Shaping a minibinder against a DUF1854 protein

A lone tryptophan marks our site on the target, a DUF1854 domain-containing protein from Bacillota. It shares this surface with phenylalanines, tyrosines, histidines and several positively charged side chains.

Here is the target: MNFLDIKQLQFIQKKDESLQLNYQQKEYHSIKLFYCFPLKEPKKYISVRYGEEEQEIGIIESIEQLSEENRKIVQKELNFRYFMPEITKIYSHKFRHHAHVFDIQTNAGRKKITVLNIIWNIFENPDKTIMLRDSDENYYLIKDYLNHPDKHIKYLYNFL

And here is the starting minibinder, 85 residues long: SSLAERLRSVLEEMRADLKSEKAKSDVDKLISVLDEMIEEGADPEEVADTVGQGLIDLGDDVKNDLDPDLQKKYYKEMYKIILEA

The predicted pose of the binder on its target:
């Protein structure tokens, strides 16, 4: 494994939401981050790749070794790629005080979430999936909502 | 006009576009609750909660009786009215 010198890493979140890395006096654009062992070692061995060919620059041995600034950027990027739970069922949908409260089943477990001002916290992607953003700034993915067997999920069309 | 009167107006417009007697009856129940709240001087937050939840509860009846885009138009209008209050 080619481990990166973490002291020379400088990740930059650009305005277009792409990730840049300055490393050893070079600028790398279109950075993508991948777990090498997502099931066994979810916080270790992060492959850092760039460009459309996803060429590996090297590996971050552990997220915990990063500076606070780099760790926040890296963790945010990994969370966006790997830890967006998919909602598979909505058991109940309630409205009170400008908030929508959903009791949801996800592929990561069951929980209650609160979505404030849902018109501003629901997003449709180009592939026709949708994302919900809860009051804690967590994102949840919903696939195929128009043809979904769950009536509460199909109801979400009214907010788009 | 008041929050309740604005919401009532949109509910009446939606009701007029419904075809089934069940959907009309369910909307009429919500309008009746809203009229009682107007008479009793209920605060705007209680009105918003009642209508907001009522729209969720109506979903299947209205969905099967309105074109989906027309249902969306009425629902977004009412939730925007609630949000502005």
């Amino acid at each position: 494994m080619n481990f990166l010198d973490i002291k020379q890493l400088q990740f930059i979140q650009k305005k277009d939401e792409s990730l840049q890395l300055n490393y050893q006096q070079k600028e790398y654009h279109s950075i993508k981050l991948f777990y090498c062992f997502p099931l066994k070692e979810p916080k270790k061995y992060i492959s850092v790749r760039y460009g459309e060919e996803e060429q590996e620059i090297g590996i971050i041995e552990s997220i915990e070794q990063l500076s606070e600034e780099n760790r926040k950027i890296v963790q945010k990027e990994l969370n966006f790629r790997y830890f967006m739970p998919e909602i598979t069922k909505i058991y109940s949908h309630k409205f009170r005080h400008h908030a929508h409260v959903f009791d949801i089943q996800t592929n990561a477990g069951r929980k209650k979430i609160t979505v404030l001002n849902i018109i501003w916290n629901i997003f449709e992607n180009p592939d026709k999936t949708i994302m919900l953003r809860d009051s804690d700034e967590n994102y949840y993915l919903i696939k195929d909502y128009l043809n979904h067997p769950d009536k509460h999920i199909k109801y979400l069309y009214n907010f788009l | 006009s008041s929050l309740a009167e604005r919401l009532r107006s949109v509910l009446e417009e939606m009701r007029a576009d419904l075809k089934s007697e069940k959907a009309k009856s369910d909307v009429d129940k919500l309008i009746s609750v809203l009229d009682e709240m107007i008479e009793e001087g209920a605060d705007p937050e209680e009105v918003a909660d009642t209508v907001g939840q009522g729209l969720i509860d109506l979903g299947d009846d209205v969905k099967n009786d309105l074109d989906p885009d027309l249902q969306k138009k009425y629902y977004k209008e009412m939730y925007k009215i609630i949000l502005e209050a």

No experiment stands behind these structures or binding outcomes; all are predictions. The binder meets the target with its third and fourth helices, and every residue I name with a number above 90 is the target's. Each candidate is made from, and compared with, the best design so far, which I call the parent sequence. That parent stays unless I say otherwise.

We begin with serine in place of Asp49, tryptophan in place of Pro68 and arginine in place of Lys80. On helix three, Asp49 lies against the target's Arg96 and hydrogen-bonds to the His97 backbone; on helix four, Pro68 grazes Tyr157 and Lys80 grazes Ile119. With these changes applied, predicted binding is greatly reduced. No reliable complex emerges, so we cannot assign blame.

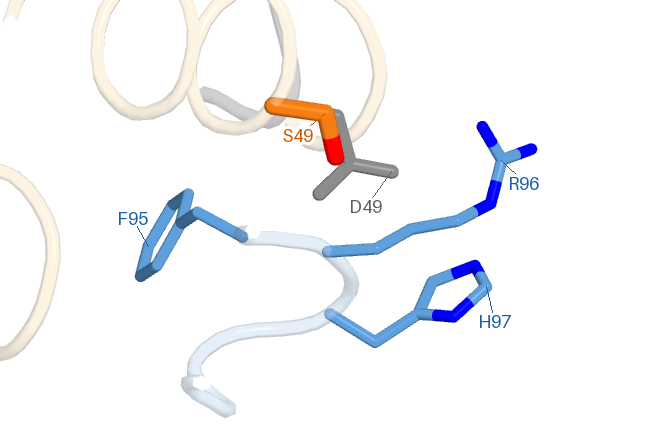
Serine (orange) in place of Asp49 (gray), with the target's Phe95, Arg96 and His97 in blue. In every panel, a dashed line is a polar contact in that particular model; only those that persist from model to model count as bonds in the text.

Next come histidine in place of Asp49, asparagine in place of Gln71 and isoleucine in place of Lys76. On helix four, Gln71 touches Asn158, and Lys76 hydrogen-bonds to the Leu160 backbone. With this trio in place, modelled binding falls sharply, again without a trustworthy structure. Both candidates remove Asp49, which suggests that it matters, though neither isolates it.

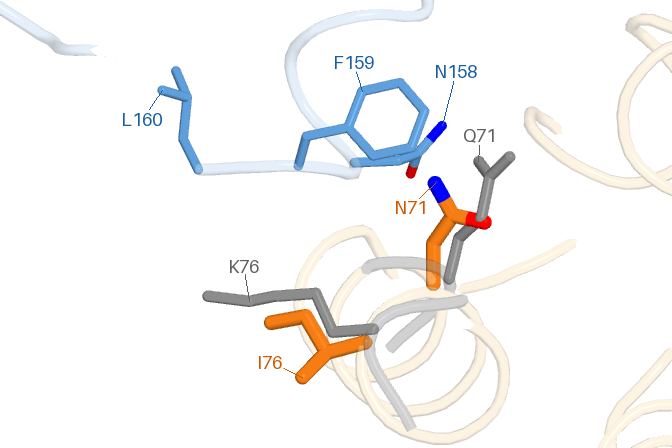
Isoleucine in place of Lys76 and asparagine in place of Gln71, overlaid on the parent's pose near Asn158 and Leu160.

Now take proline in place of Asp60, glutamine in place of Lys63 and phenylalanine in place of Tyr79. On helix three, Asp60 forms a salt bridge with Lys151, and Lys63 sits near Lys154. On helix four, Tyr79 nestles among Phe95, His100 and Phe159 and hydrogen-bonds to Tyr155. In this binder, the combination hardly alters predicted binding. Pro60 meets Tyr155, Gln63 meets Lys154, and Phe79 keeps the aromatic packing without the hydrogen bond. Gains and losses may cancel.

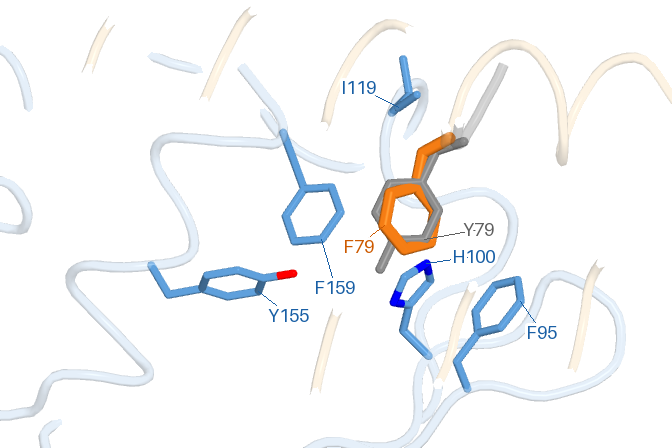
Phenylalanine in place of Tyr79, among Phe95, His100, Tyr155 and Phe159.

Consider serine in place of Ile56, a helix-three residue resting against His93, Lys94, Phe95 and Tyr155. This change, compared with the parent sequence, is predicted to reduce affinity severely. There is no dependable pose, but a small polar side chain probably cannot replace isoleucine's hydrophobic packing.

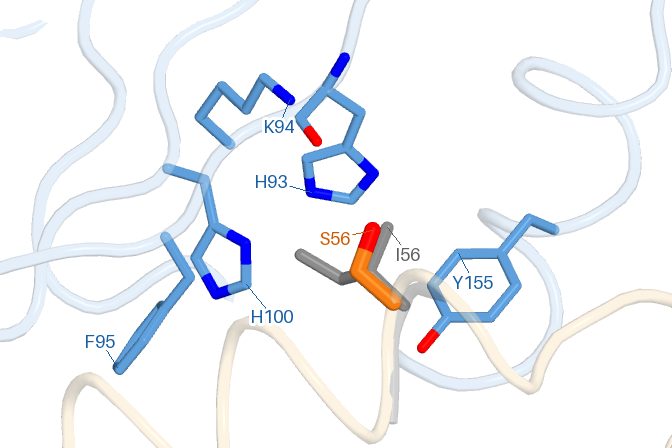
Serine in place of Ile56, overlaid on the parent's pose near His93, Phe95 and Tyr155.

Our next candidate has arginine in place of Lys63 and tryptophan in place of both Lys72 and Tyr75. On helix four, Lys72 lies along Tyr157, Asn158 and Leu160, and Tyr75 along Tyr155 and Asn158. This variant is expected to bind far less tightly than its parent. The large rings may crowd the surface, though we have no credible structure to check.

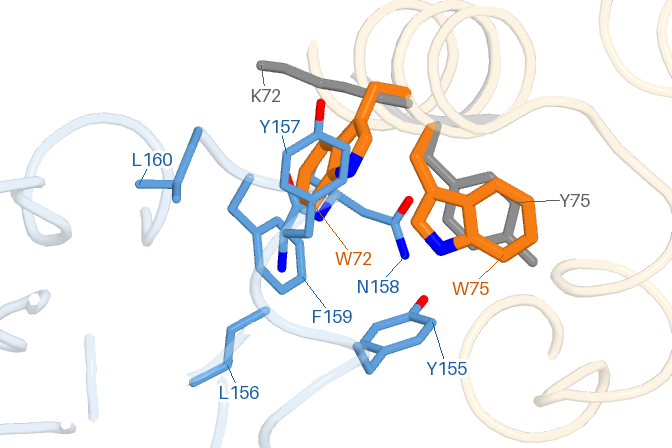
Tryptophan in place of Lys72 and Tyr75, overlaid on the parent's pose beside Tyr155 through Leu160.

Then we have lysine in place of Glu45, glutamate in place of Asp60 and leucine in place of Asp69. The original acids make polar links to His97, Lys151 and Tyr157, respectively. These substitutions greatly reduce computed affinity. The binding geometry is uncertain, but losing negative charge plausibly suits this basic site poorly.

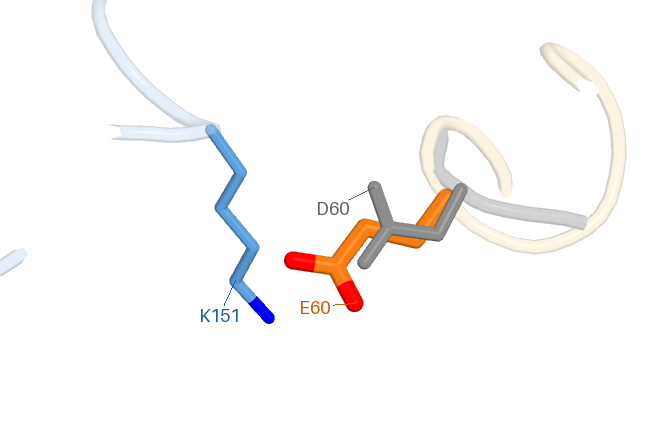
Glutamate in place of Asp60, overlaid on the parent's pose near Lys151.

What about methionine in place of Lys63, the neighbour of the target's Lys154? With this change applied, predicted binding is enhanced. Met63 only brushes Lys151 and Tyr155, so the likely benefit is relief of repulsion between lysines. This becomes the parent sequence.

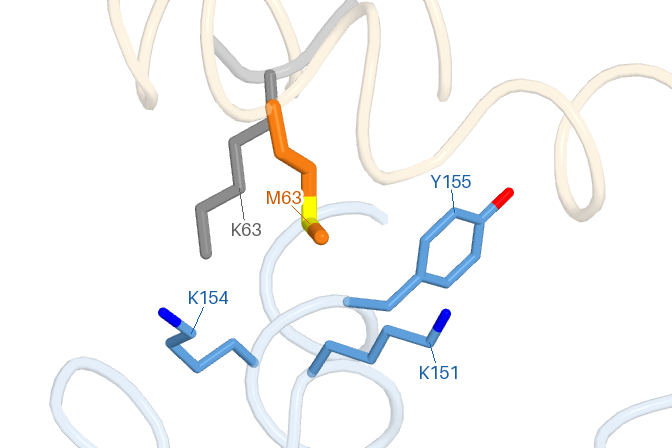
Methionine in place of Lys63, near Lys151, Lys154 and Tyr155.

To it we add asparagine in place of Glu40, threonine in place of Gln71 and leucine in place of Lys80. Glu40, on helix two, has no lasting target contact; Gln71 touches Asn158, and Lys80 now touches Ile119. With these in place, modelled binding rises. Asn40 remains uninvolved, Thr71 skims Asn158, and Leu80 rests on Ile119. Leucine may suit that hydrophobic partner better, but no change is isolated. All three carry forward.

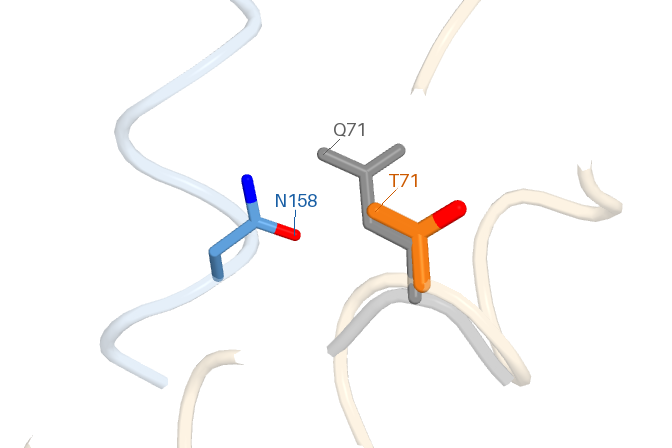
Threonine in place of Gln71, beside Asn158.

Next are phenylalanine in place of Ile56, threonine in place of Asp60 and methionine in place of Leu83. Ile56 contacts His93, Phe95 and Tyr155, Asp60 contacts Lys151, and Leu83, late in helix four, contacts Asn117 and our tryptophan, Trp120. In this binder, the set strongly reduces predicted binding. Thr60 keeps Lys151, but Phe56 trades Phe95 for His152, and Met83 trades Trp120 for His98. Leaving those hydrophobic rings may be the cost.

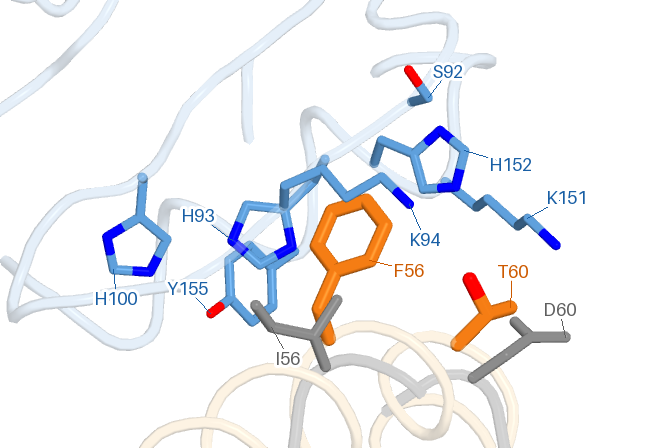
Phenylalanine in place of Ile56 and threonine in place of Asp60, near His93, Lys151, His152 and Tyr155.

Now try phenylalanine in place of Gly52, glutamate in place of Gln53 and leucine in place of Tyr79. On helix three, Gly52 grazes Phe95, while Gln53 touches Lys94 and hydrogen-bonds to the Phe95 backbone. Tyr79 engages His100, Tyr155 and Phe159. This candidate, compared with the parent sequence, is predicted to have much lower affinity. The binder shifts, Phe52 reaches His100 and Phe159, Glu53 turns to His93 and His152, and Leu79 reaches Ile118 and Ile119. Glu45 loses His97, and Asp49 loses Arg96. Added bulk at position 52 may force the move.

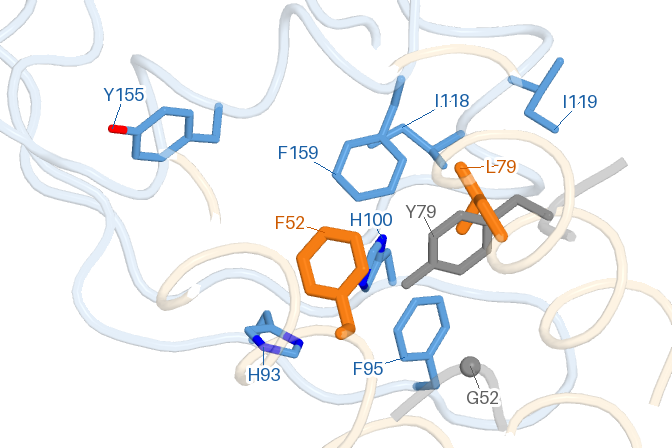
Leucine in place of Tyr79 and phenylalanine in place of Gly52, near Phe95, His100 and Phe159.

Take phenylalanine in place of Met63, which in this parent lies against Lys154 and Tyr155. This variant is expected to bind far less tightly. The ring keeps both partners, but Tyr155 loses its hydrogen bonds to the binder's backbone at Leu55 and Ile56 and engages Asp60. Perhaps the rigid ring displaces that tyrosine.

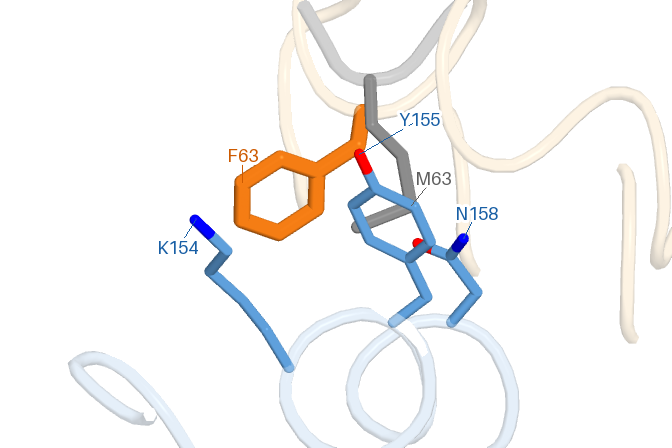
Phenylalanine in place of Met63, near Lys154, Tyr155 and Asn158.

We turn to tyrosine in place of Leu83, the partner of Asn117 and Trp120. The substitution is roughly neutral for computed affinity. Tyr83 adds Phe95 and Ile119 and hydrogen-bonds to His100 and the Ile118 backbone. Losses elsewhere, including Tyr79's bond to Tyr155, may offset this.

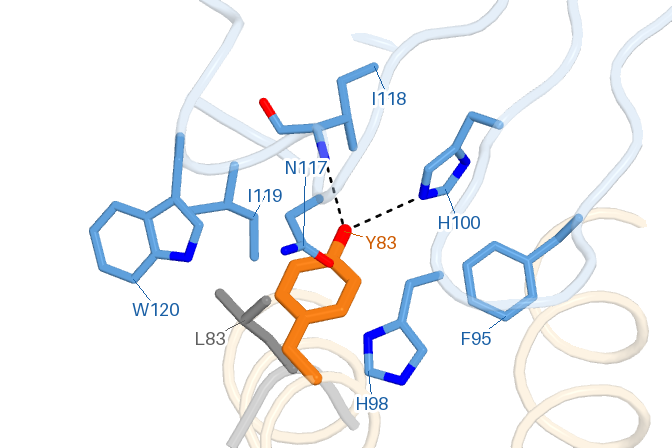
Tyrosine in place of Leu83, among Phe95, His100, Ile118 and Trp120.

Next is methionine in place of Tyr79, which engages His100, Tyr155 and Phe159. With this change applied, predicted binding is about maintained. Met79 settles against Phe95, Ile119 and Phe159, so hydrophobic packing apparently suffices in this parent.

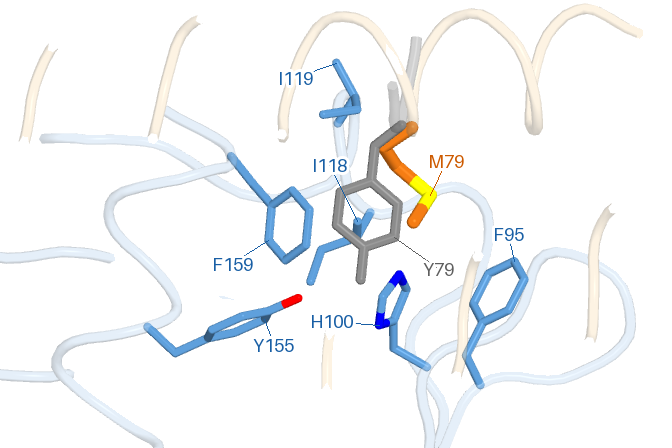
Methionine in place of Tyr79, near Phe95, Ile119 and Phe159.

Then comes isoleucine in place of Leu83, again beside Asn117 and Trp120. With it in place, modelled binding stays about level. Ile83 keeps both partners and adds Ile119, probably doing much the same job as leucine.

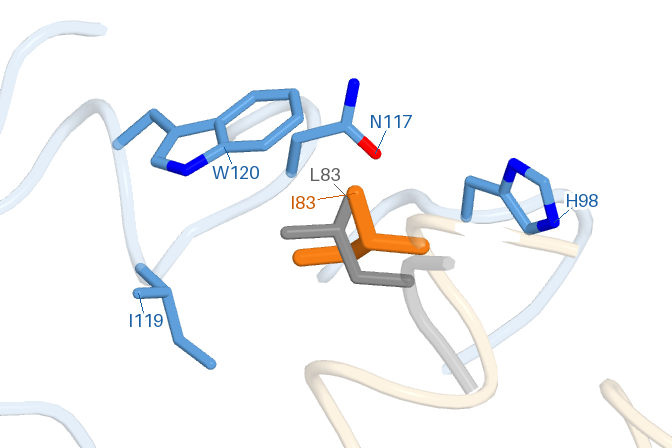
Isoleucine in place of Leu83, near Asn117, Ile119 and Trp120.

Another candidate combines isoleucine in place of Leu83 with glutamate in place of Asp49 and leucine in place of Gln53. Asp49 and Gln53 hydrogen-bond to the target's backbone at His97 and Phe95. In this binder, the combination sharply reduces predicted binding. Glu49 and Leu53 scarcely reach the target, and Ile83 moves to His98. Since Ile83 alone is tolerated, the lost backbone bonds are the likelier cause.

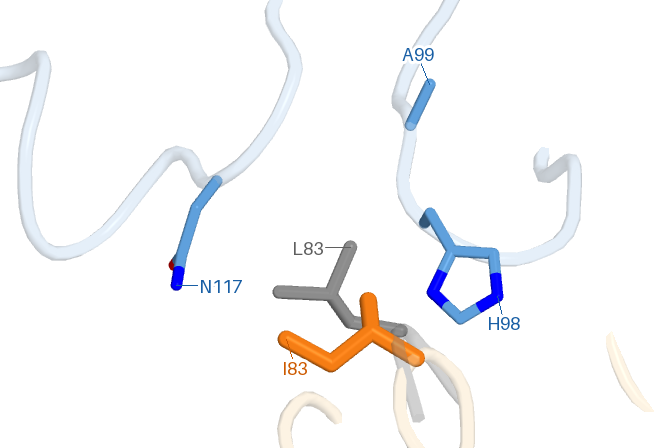
Isoleucine in place of Leu83 near His98 and Asn117, with the parent overlaid on the new pose.

Consider glutamate in place of Thr71, which only skims Asn158. This change, compared with the parent sequence, is predicted to roughly preserve affinity. Glu71 hydrogen-bonds to Asn158, but Ile56 loses Phe95, possibly cancelling the gain.

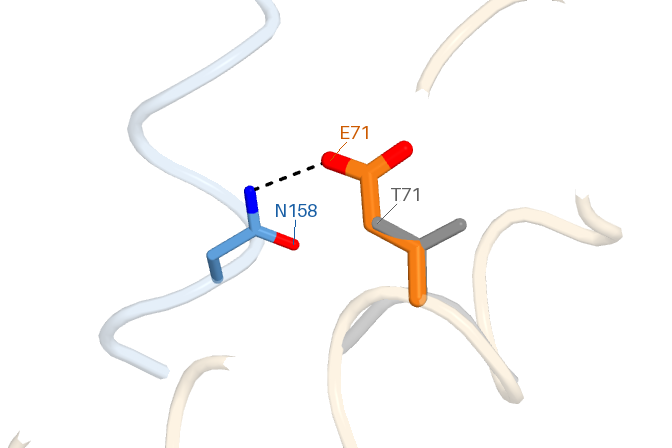
Glutamate in place of Thr71, beside Asn158.

Now take serine in place of Gly59, phenylalanine in place of Tyr79 and tyrosine in place of Leu83. Gly59, on helix three, grazes Tyr155; Tyr79 engages His100, Tyr155 and Phe159; Leu83 meets Asn117 and Trp120. This variant is expected to bind more tightly, and it becomes the parent sequence. Ser59 rests on Tyr155, Phe79 fits among Phe95, His100 and Phe159, Tyr83 again bonds to His100 and the Ile118 backbone, and Leu80 gains Trp120. Tyr83 alone is neutral, so the gain may come from its companions or from their cooperation.

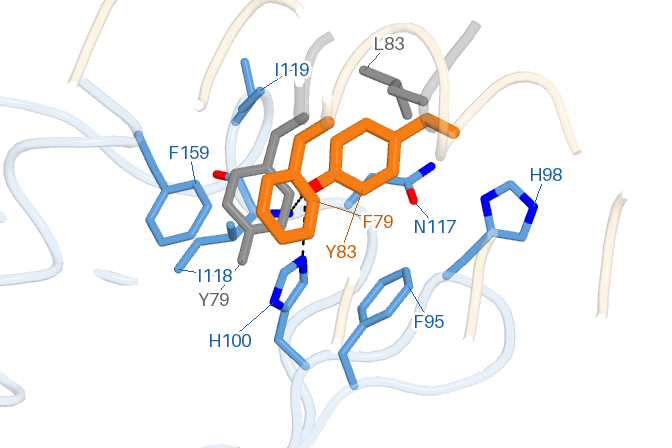
Tyrosine in place of Leu83 and phenylalanine in place of Tyr79, among Phe95, His100, Ile118 and Phe159.

From there we try methionine in place of Phe79, which touches Phe95, His100 and Phe159. The substitution reduces computed affinity. Met79 keeps those partners and adds Ile119, so local contacts do not explain the drop. Farther off, Asp69 and Lys72 lose hydrogen bonds to Tyr157 and Leu160. Given its earlier neutral result, methionine's effect seems to depend on the surrounding sequence.

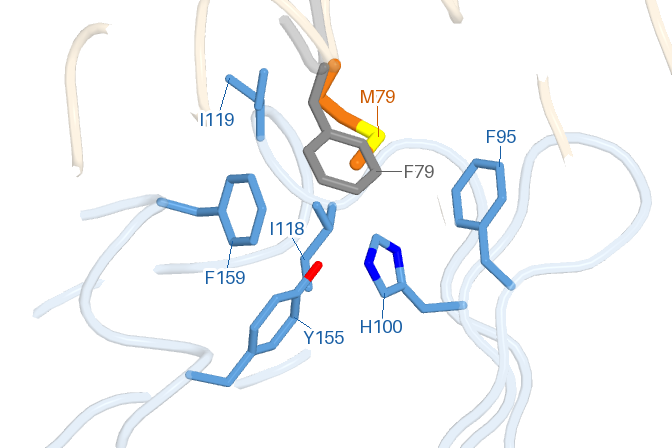
Methionine in place of Phe79, near Phe95, His100, Ile119 and Phe159.

Our best design therefore carries Asn40, Ser59, Met63, Thr71, Phe79, Leu80 and Tyr83, and is predicted to bind far better than the start.

Here is its sequence: SSLAERLRSVLEEMRADLKSEKAKSDVDKLISVLDEMIENGADPEEVADTVGQGLIDLSDDVMNDLDPDLTKKYYKEMFLIIYEA

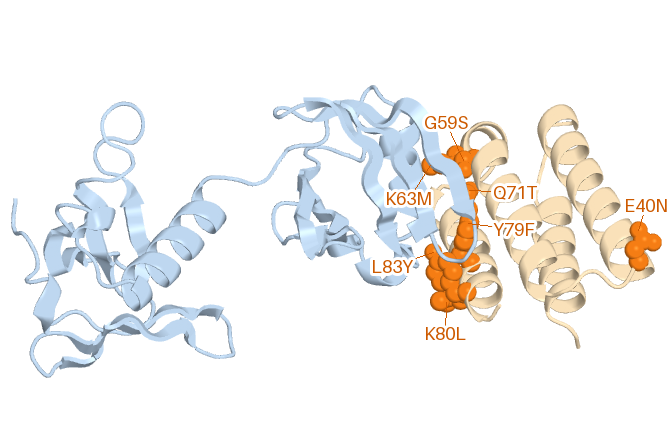
The final complex, with the target pale blue, the binder pale orange and the changed side chains as orange spheres.

So what does this target want? On helix three, the predictions favor Asp49 and Gln53 for bonding to the target's backbone, acids at 45 and 60 facing His97 and Lys151, isoleucine at 56 against Phe95, and flexible, uncharged methionine at 63. On helix four, they favor keeping Asp69, Lys72, Tyr75 and Lys76 along Tyr157 through Leu160. They also favor, as a set with Ser59, phenylalanine at 79 among the target's rings, leucine at 80 against Ile119 and Trp120, and a tyrosine at 83 that both packs and hydrogen-bonds.

They argue against serine at 56 and lysine or phenylalanine at 63. Less certainly, since these changes come in groups, they discourage large rings at 52, 56, 72 and 75, and giving up the polar anchors at 49 and 53.